Point mutations in a nanobody designed against a DUF2288 domain-containing protein

The nanobody covered a patch of the DUF2288 domain-containing protein where strands, loops and helices meet. On this surface, tryptophan, valine and leucine side chains lay among polar and charged residues and exposed backbone.

Target sequence: MSDEGRMKYGILGEDRQSDDEKISKYTGEVAWSYLRPHFQRDALLWVDPELNLEEVAKAFTDDDTSRVANWLGNGDLVRVGQLHAAQWEDGEELFTAVVVTPFVLMQPCVG

Starting nanobody: DVQLVESGGGLVQAGGSLRLSCAASGFILSNYAMYWGRQAPGKGREWVSGIIGKFGVTAYASSVKGRFTISRDNAKNTLYLQMNNLKPEDTALYYCARESGYGSKIDYWGQGTQVTVSS

A model of the two together, with the target as the first chain:
Amino acid sequence: MSDEGRMKYGILGEDRQSDDEKISKYTGEVAWSYLRPHFQRDALLWVDPELNLEEVAKAFTDDDTSRVANWLGNGDLVRVGQLHAAQWEDGEELFTAVVVTPFVLMQPCVG
Amino acid sequence: DVQLVESGGGLVQAGGSLRLSCAASGFILSNYAMYWGRQAPGKGREWVSGIIGKFGVTAYASSVKGRFTISRDNAKNTLYLQMNNLKPEDTALYYCARESGYGSKIDYWGQGTQVTVSS
């Protein structure tokens, strides 16, 4: 039968932190080179700048599939494509990112 | 049901400008990643520009960056490509495309509008 959700179980001891602490631990300002591997494995999601990135990340950790589906359907959450990836590869933009395994969420750093 | 209809192509001299339009019907434009692509005679298709997310994050192929501008008017449900300082190598059939809500696959594209740049 299916074996959903078995990935990452090898680090269960590290998951005792609260959802807010886990989210904060991985939030930071990063260059595209940090995000590139996650784009290459189809795990990189663009989050609309008007959304609160920590709130979106929490929906992932809570497995709130209805909210995530609504964001995907509304264009608030978009899988990153090759044209934008190529453009960011050549640029010096910085991004805010949060890891919510197996995905990585990103937003622009507006300065 | 879903339709994408391009317009605004034509014959223009090098250095000139054109504005392409892509009228979308059957869906809300800002909910989807949208792209302009082109195909020159005897060549493969290439992506020219894209716009993603409700905020409208843009990207451009290096060959057109600084000369072309993608935009959209969500009230008119229309995607635009402003093309300035056109060159003969910009001659191609230009088409708009919608990315599927499930992933990175194109699920609809228009018939295209011809742009011909003479020297």
């Amino acid at each position: 039968m299916s074996d959903e959700g078995r990935m990452k179980y090898g680090i269960l001891g590290e998951d005792r932190q609260s959802d807010d602490e886990k989210i904060s631990k991985y939030t930071g300002e990063v260059a595209w080179s940090y995000l590139r591997p996650h784009f290459q494995r189809d795990a990189l999601l663009w989050v609309d700048p008007e959304l609160n990135l920590e709130e979106v990340a929490k929906a992932f950790t809570d497995d709130d599939t209805s909210r995530v589906a609504n964001w995907l359907g509304n264009g608030d959450l978009v899988r990153v494509g090759q044209l934008h990836a190529a453009q960011w590869e050549d640029g010096e933009e910085l991004f805010t990112a949060v890891v919510v395994t197996p995905f990585v969420l990103m937003q622009p750093c507006v300065g | 049901d879903v339709q994408l209809v391009e317009s605004g192509g034509g014959l223009v001299q090098a250095g000139g400008s054109l504005r392409l339009s892509c009228a979308a019907s059957g869906f809300i434009l800002s909910n989807y990643a949208m792209y302009w692509g082109r195909q020159a005679p005897g060549k493969g298709r290439e992506w020219v520009s894209g716009i993603i997310g409700k905020f409208g994050v843009t990207a451009y192929a290096s060959s057109v960056k600084g000369r072309f501008t993608i935009s959209r008017d969500n009230a008119k449900n229309t995607l635009y490509l402003q093309m300035n300082n056109l060159k003969p190598e910009d001659t191609a059939l230009y088409y708009c495309a919608r990315e599927s809500g499930y992933g990175s696959k194109i699920d609809y594209w228009g018939q295209g509008t011809q742009v011909t740049v003479s020297s």

All structures and binding effects described here were predicted by computation, and none was measured. Residues are numbered sequentially along each chain, not by an antibody scheme.

In the starting model, CDR2 supplied most of the interface. Binder I52 rested against target W46, V78 and H84, binder V57 against target W46, and binder A59 against target L83, H84 and Q87. The backbone of binder V57 hydrogen-bonded to target H84, and that of binder T58 and Y60 to target Q87. Each mutant was made from, and compared with, the best design up to that point, called the working design.

The first mutant combined N31L in CDR1 with A59Y in CDR2. The asparagine had touched target N74, and the alanine had sat against the target helix bearing L83, H84 and Q87. Computed binding went down sharply. The nanobody could not be placed reliably, so its new contacts were unknown. Tyrosine may have crowded the helix, but the two mutations were not separated.

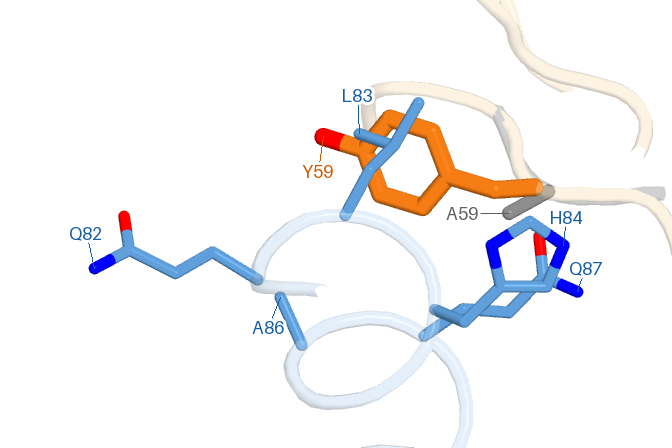
A59Y overlaid on the earlier pose near target L83, H84 and Q87, with the old side chain in gray, the new one in orange and target residues in blue. The close-ups each come from a single predicted structure, whose polar contacts are dashed; some don't hold up in repeat predictions, and the text doesn't count them.

A59G removed the methyl group that met target L83, H84 and Q87. The predicted effect was strongly negative, and no dependable complex emerged. Glycine probably left a gap and loosened a stretch of backbone that hydrogen-bonded to the target.

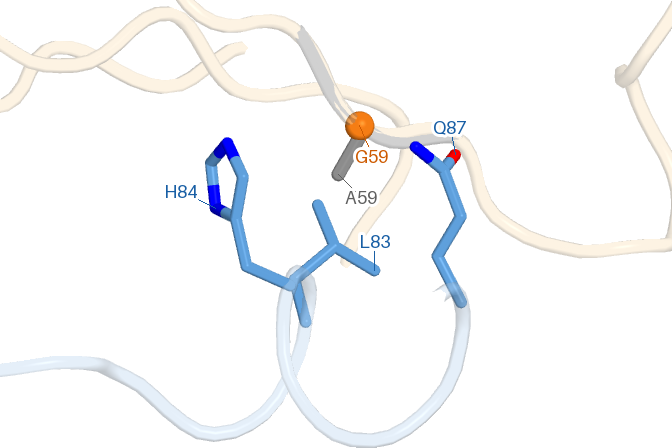
A59G overlaid on the earlier pose, beside target L83, H84 and Q87.

I52K and F55H changed two CDR2 residues, the first in contact with target W46, V78 and H84 and the second with target P49. Computed binding fell steeply, leaving the binding mode uncertain. Burying a lysine charge against a largely nonpolar patch was a plausible cause, although I52K was not tested alone.

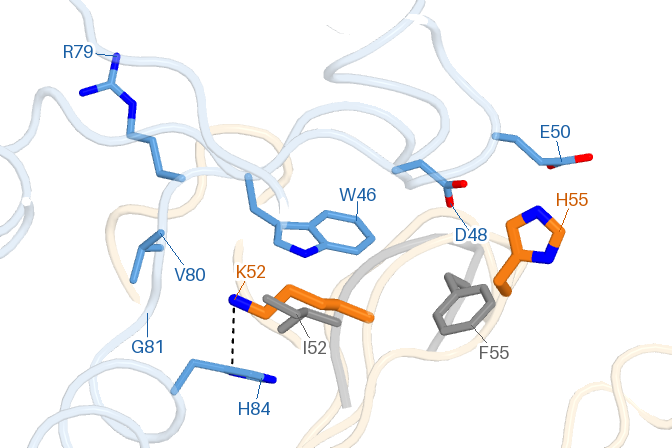
I52K and F55H with target W46, D48, E50 and H84.

In CDR3, G103L replaced a glycine that only grazed target R79. This had a large negative predicted effect. With no trustworthy structure, the reason was unclear, but leucine may have been too bulky for the shape of the loop.

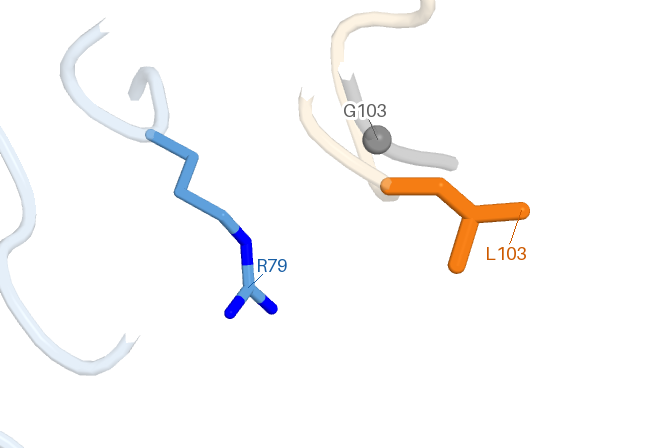
G103L beside target R79.

N31Q lengthened the side chain next to target N74, while G53N added one where CDR2 lightly brushed target G75 and V78. Computed binding went far down, and the model settled on no clear orientation. Either mutation could have added bulk where the two proteins approached closely.

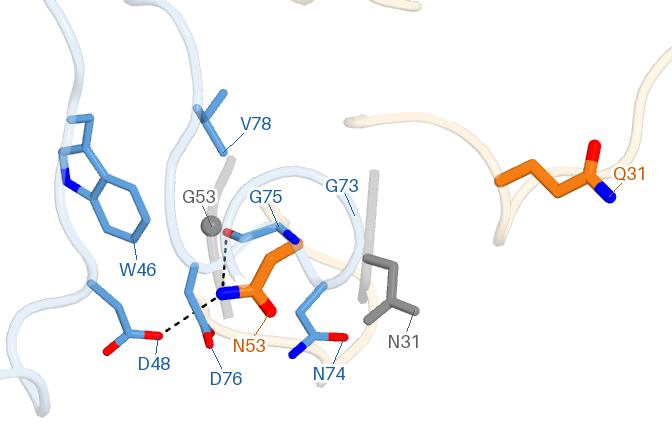
G53N and N31Q with target G73, N74, G75 and V78.

S104I altered a CDR3 serine that had only marginal contact with target R79. The predicted effect was negative and large, with no reliable placement of the nanobody. So faint a starting contact did not explain the loss, though the loop may have needed a small polar residue here.

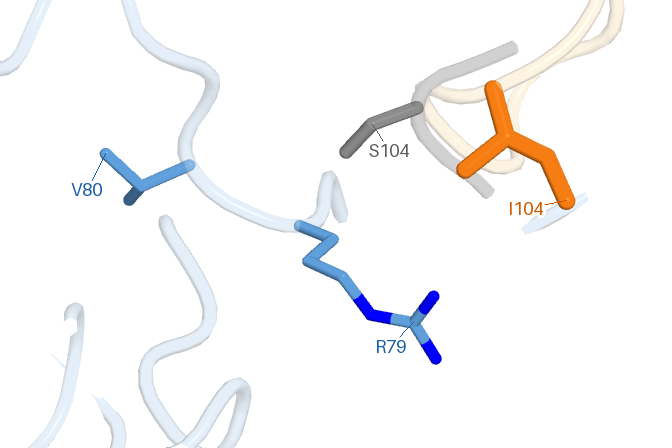
S104I near target R79 and V80.

A59F put an aromatic ring in place of the methyl group facing target L83, H84 and Q87. Computed binding dropped heavily, and the new contacts could not be assigned. Together with the glycine and tyrosine mutants, this suggested a shallow space that alanine filled and a ring overfilled.

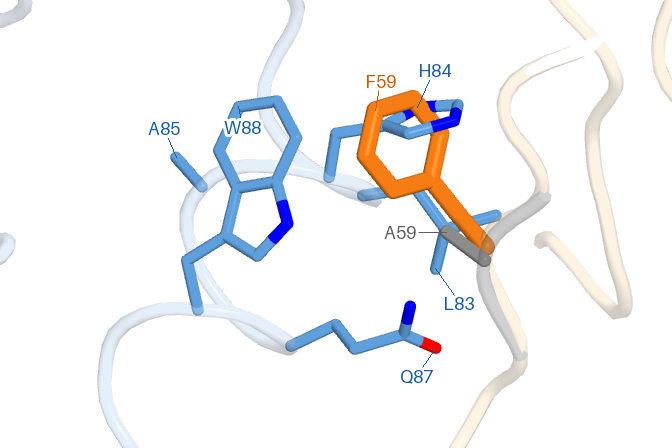
A59F overlaid on the earlier pose, among target L83, H84, Q87 and W88.

K54W exchanged the CDR2 lysine lying against target N74 for tryptophan. The predicted effect was strongly negative, and the complex was poorly defined. A flexible, positive side chain may have suited the nearby target acids D48 and D76 better than a rigid ring did.

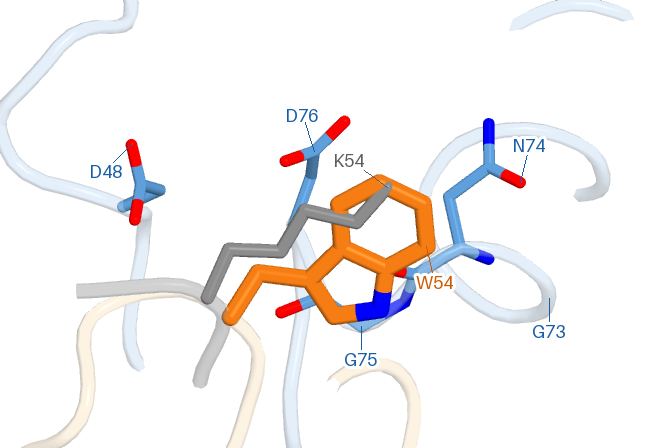
K54W overlaid on the earlier pose, near target D48, N74 and D76.

The next mutant paired K54R, at that same contact with target N74, with I51D, at a CDR2 residue that scarcely reached target H84. Computed binding went down by a wide margin, without a credible docking arrangement. Arginine kept the positive charge, whereas aspartate put a charge at a position that usually faces the nanobody core, so I51D was the likelier, though unproven, cause.

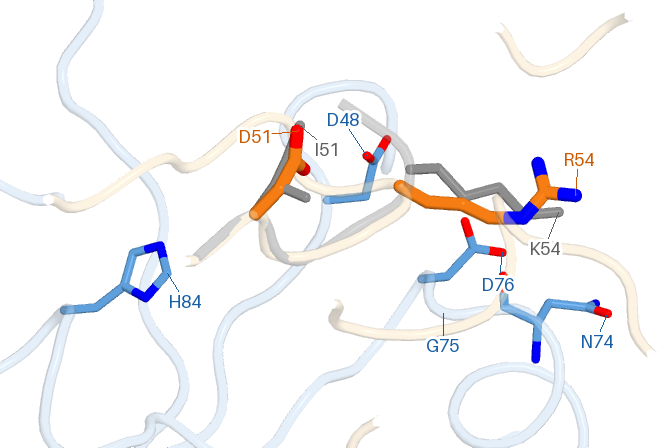
K54R and I51D overlaid on the earlier pose, with target D48, N74, D76 and H84.

Y35Q and K54N replaced the CDR1 ring touching target L83 and the lysine touching target N74. A large negative effect was predicted, and the interface could not be modelled with confidence. Loss of nonpolar cover for the leucine, loss of the positive charge, or both may have contributed.

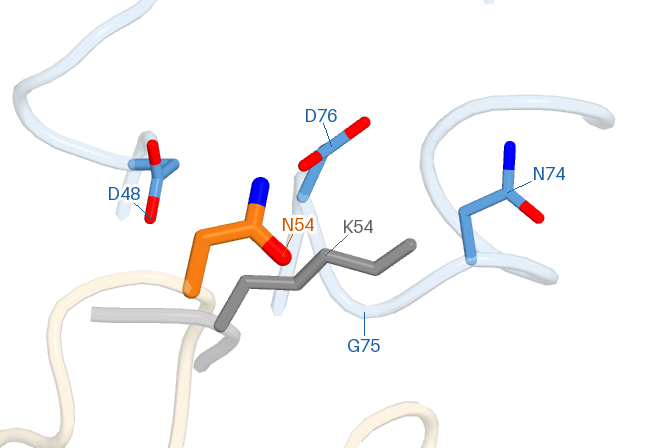
K54N overlaid on the earlier pose, near target D48, N74 and D76.

E99Q turned a CDR3 glutamate with no stable target contact into its neutral amide. Computed binding went up sharply, and this mutant became the working design. Binder Q99 hydrogen-bonded to the backbone of target R79, and binder framework residue W47 came against target L83, while binder K54 stopped resting on target N74. An amide can donate a hydrogen bond to a backbone carbonyl, which a carboxylate cannot, and it is also less costly to bury. Both properties probably helped.

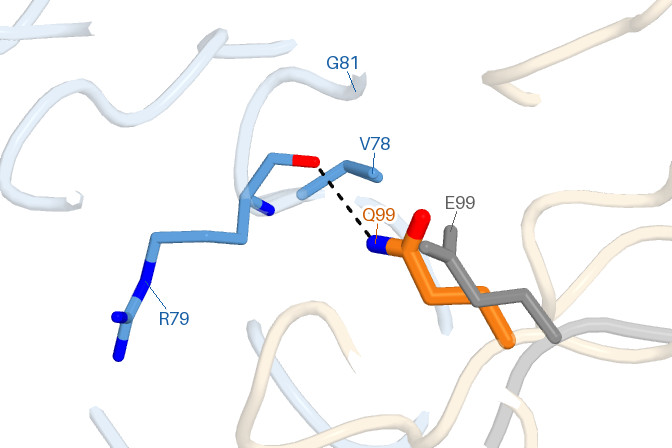
E99Q with target V78, R79 and G81.

On this background, I52P was combined with V57L. The isoleucine had contacted target W46, V78 and H84, and the valine had touched target W46 while bonding through its backbone to target H84. The predicted effect was strongly negative, with no well-defined complex. Proline likely removed nonpolar contact and distorted CDR2, though this pair alone could not apportion the loss.

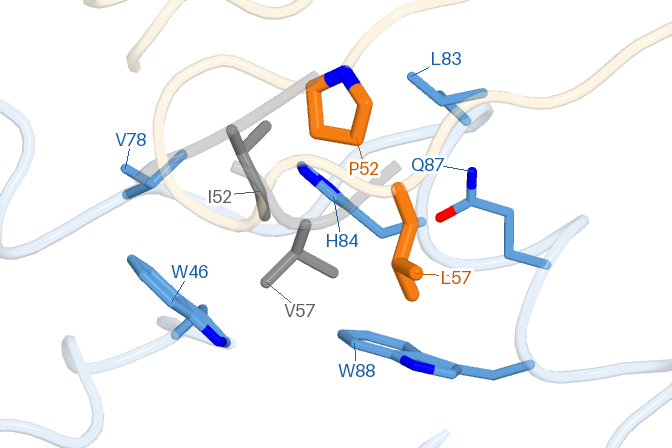
I52P and V57L with target W46, V78, H84 and W88.

V57L was also paired with F55H. In the working design, the phenylalanine lay against target E50 and the valine against target W46. Computed binding went up, and both mutations were carried forward. Binder H55 stayed against target E50 and formed hydrogen bonds to target D48 and E50, while binder L57 kept its backbone bond and contacted target W46, H84 and W88. A ring able to donate hydrogen bonds plausibly suited this acidic loop. The result also pointed to position 52 as the likely problem in the earlier mutants containing F55H or V57L.

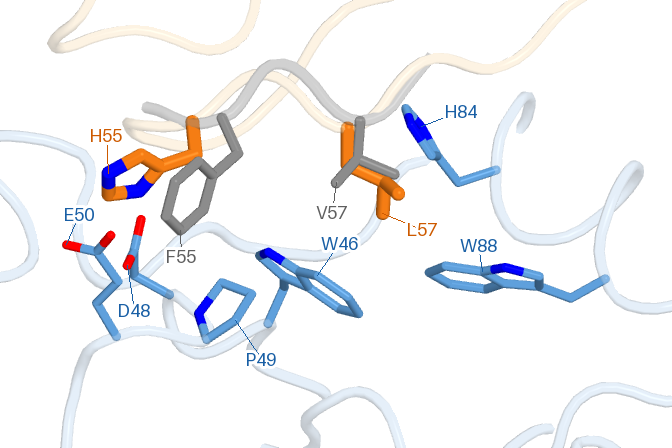
V57L and F55H with target W46, D48, E50, H84 and W88.

L57V restored valine where leucine had reached target W46, H84 and W88, and G103S changed the glycine skimming target R79. The predicted effect was positive, making this the working design. Binder V57 retained its contact with target W46 and its backbone bond to target H84, and S103 still hardly met the target. Hydrogen bonds from binder K54 to the target N74 backbone and from binder H55 to target D48 were lost, so the contacts did not explain the gain. Serine may have steadied CDR3 without the bulk of leucine, but its effect was not isolated.

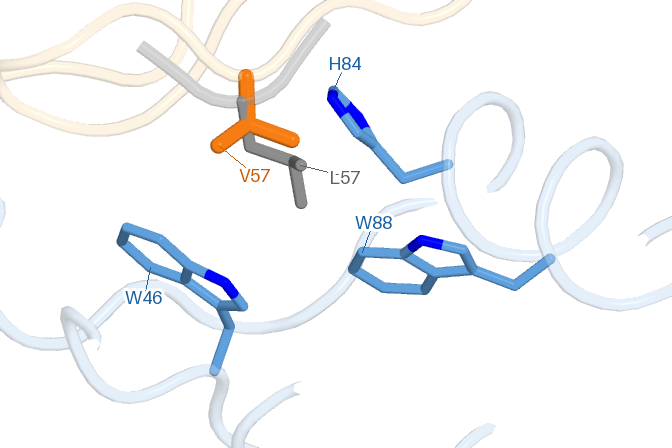
L57V with target W46, H84 and W88.

N31G and S104I were then made together. By this stage, binder N31 lay against target G73 and N74 and hydrogen-bonded to the backbone of target G73 and G75, while binder S104 bonded to target D42 and touched target R79. Computed binding went down steeply. G31 only brushed target residues 72 to 75, and I104 met target D42 without a hydrogen bond. A new backbone bond between binder K54 and target G75 apparently could not offset the lost polar contacts.

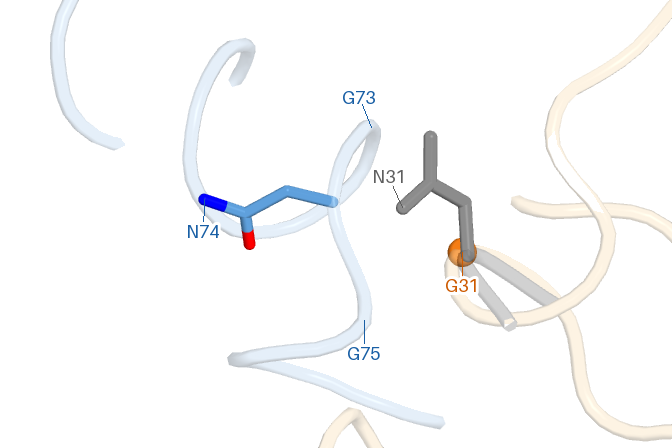
N31G beside target G73, N74 and G75.

I51Q changed the isoleucine just within reach of target H84, and S104E changed the serine that engaged target D42 and R79. The predicted effect was negative. Q51 remained peripheral, but E104 placed a negative charge close to target D42, and the backbone bond from binder Y102 to target R79 disappeared. Repulsion between the acids probably contributed, even though binder K54 regained contact with target N74 and binder H55 its bond to target D48.

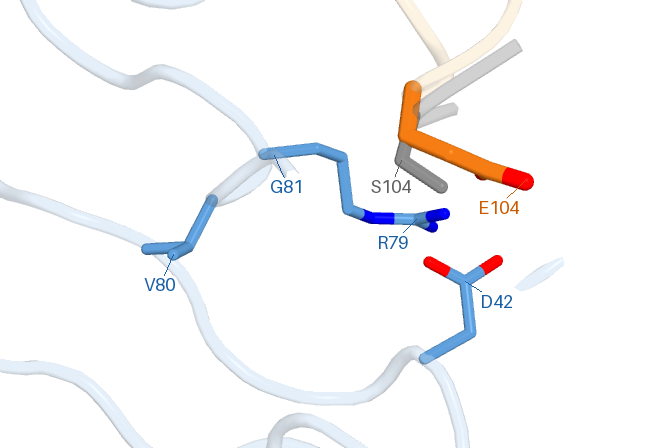
S104E with target D42, R79, V80 and G81.

T58S and Y102I altered a CDR2 residue whose backbone bonded to target Q87 and a CDR3 residue that lay against target L72 and made a backbone bond to target R79. Computed binding went down. Both bonds survived, but I102 did not reach target L72, and binder N31 lost its backbone bond to target G75. Loss of the long aromatic side chain was the more likely reason, although T58S could not be excluded.

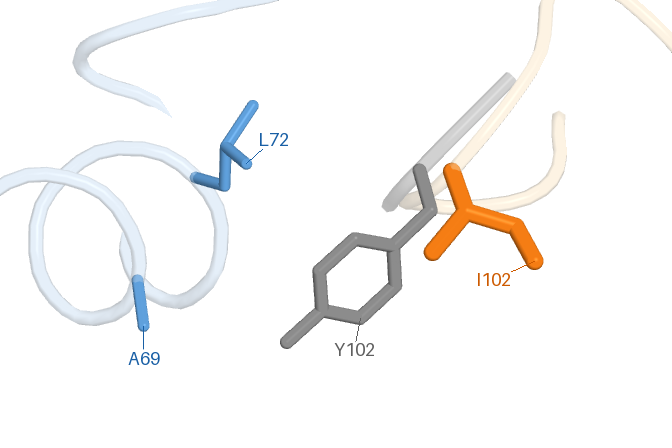
Y102I near target A69 and L72.

The best design overall carried F55H, E99Q and G103S. Its computed binding was far above that of the start, and its interface was predicted with confidence.

Final nanobody: DVQLVESGGGLVQAGGSLRLSCAASGFILSNYAMYWGRQAPGKGREWVSGIIGKHGVTAYASSVKGRFTISRDNAKNTLYLQMNNLKPEDTALYYCARQSGYSSKIDYWGQGTQVTVSS

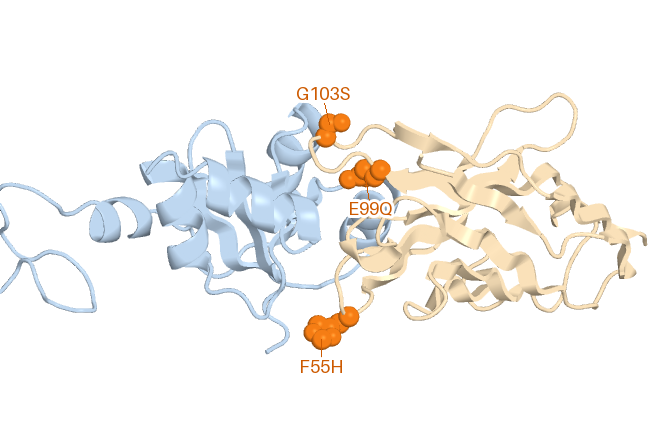
The final complex, with the target in pale blue, the binder in pale orange and side chains that differ from the start as orange spheres.

For this target, the predictions favor a closely fitted nonpolar center. Binder I52 and V57 covered target W46, binder Y35 and W47 covered target L83, and alanine at binder position 59 fitted against the helix, with neighboring backbone bonded to target H84 and Q87. Around that center, they favor hydrogen-bonding side chains: glutamine at binder position 99 for the target R79 backbone, which was the one gain traced to a single mutation, histidine at 55 for target E50, asparagine at 31 for the target G73 backbone, and serine at 104 for target D42. They also favor a tyrosine at binder position 102 that reaches target L72, and a small residue at 103, although several of these preferences rest on paired mutations. In the binder, the predictions argue against acids at 99 or 104, isoleucine at 104, lysine or proline at 52, glycine or aromatic rings at 59, tryptophan at 54 and leucine at 103.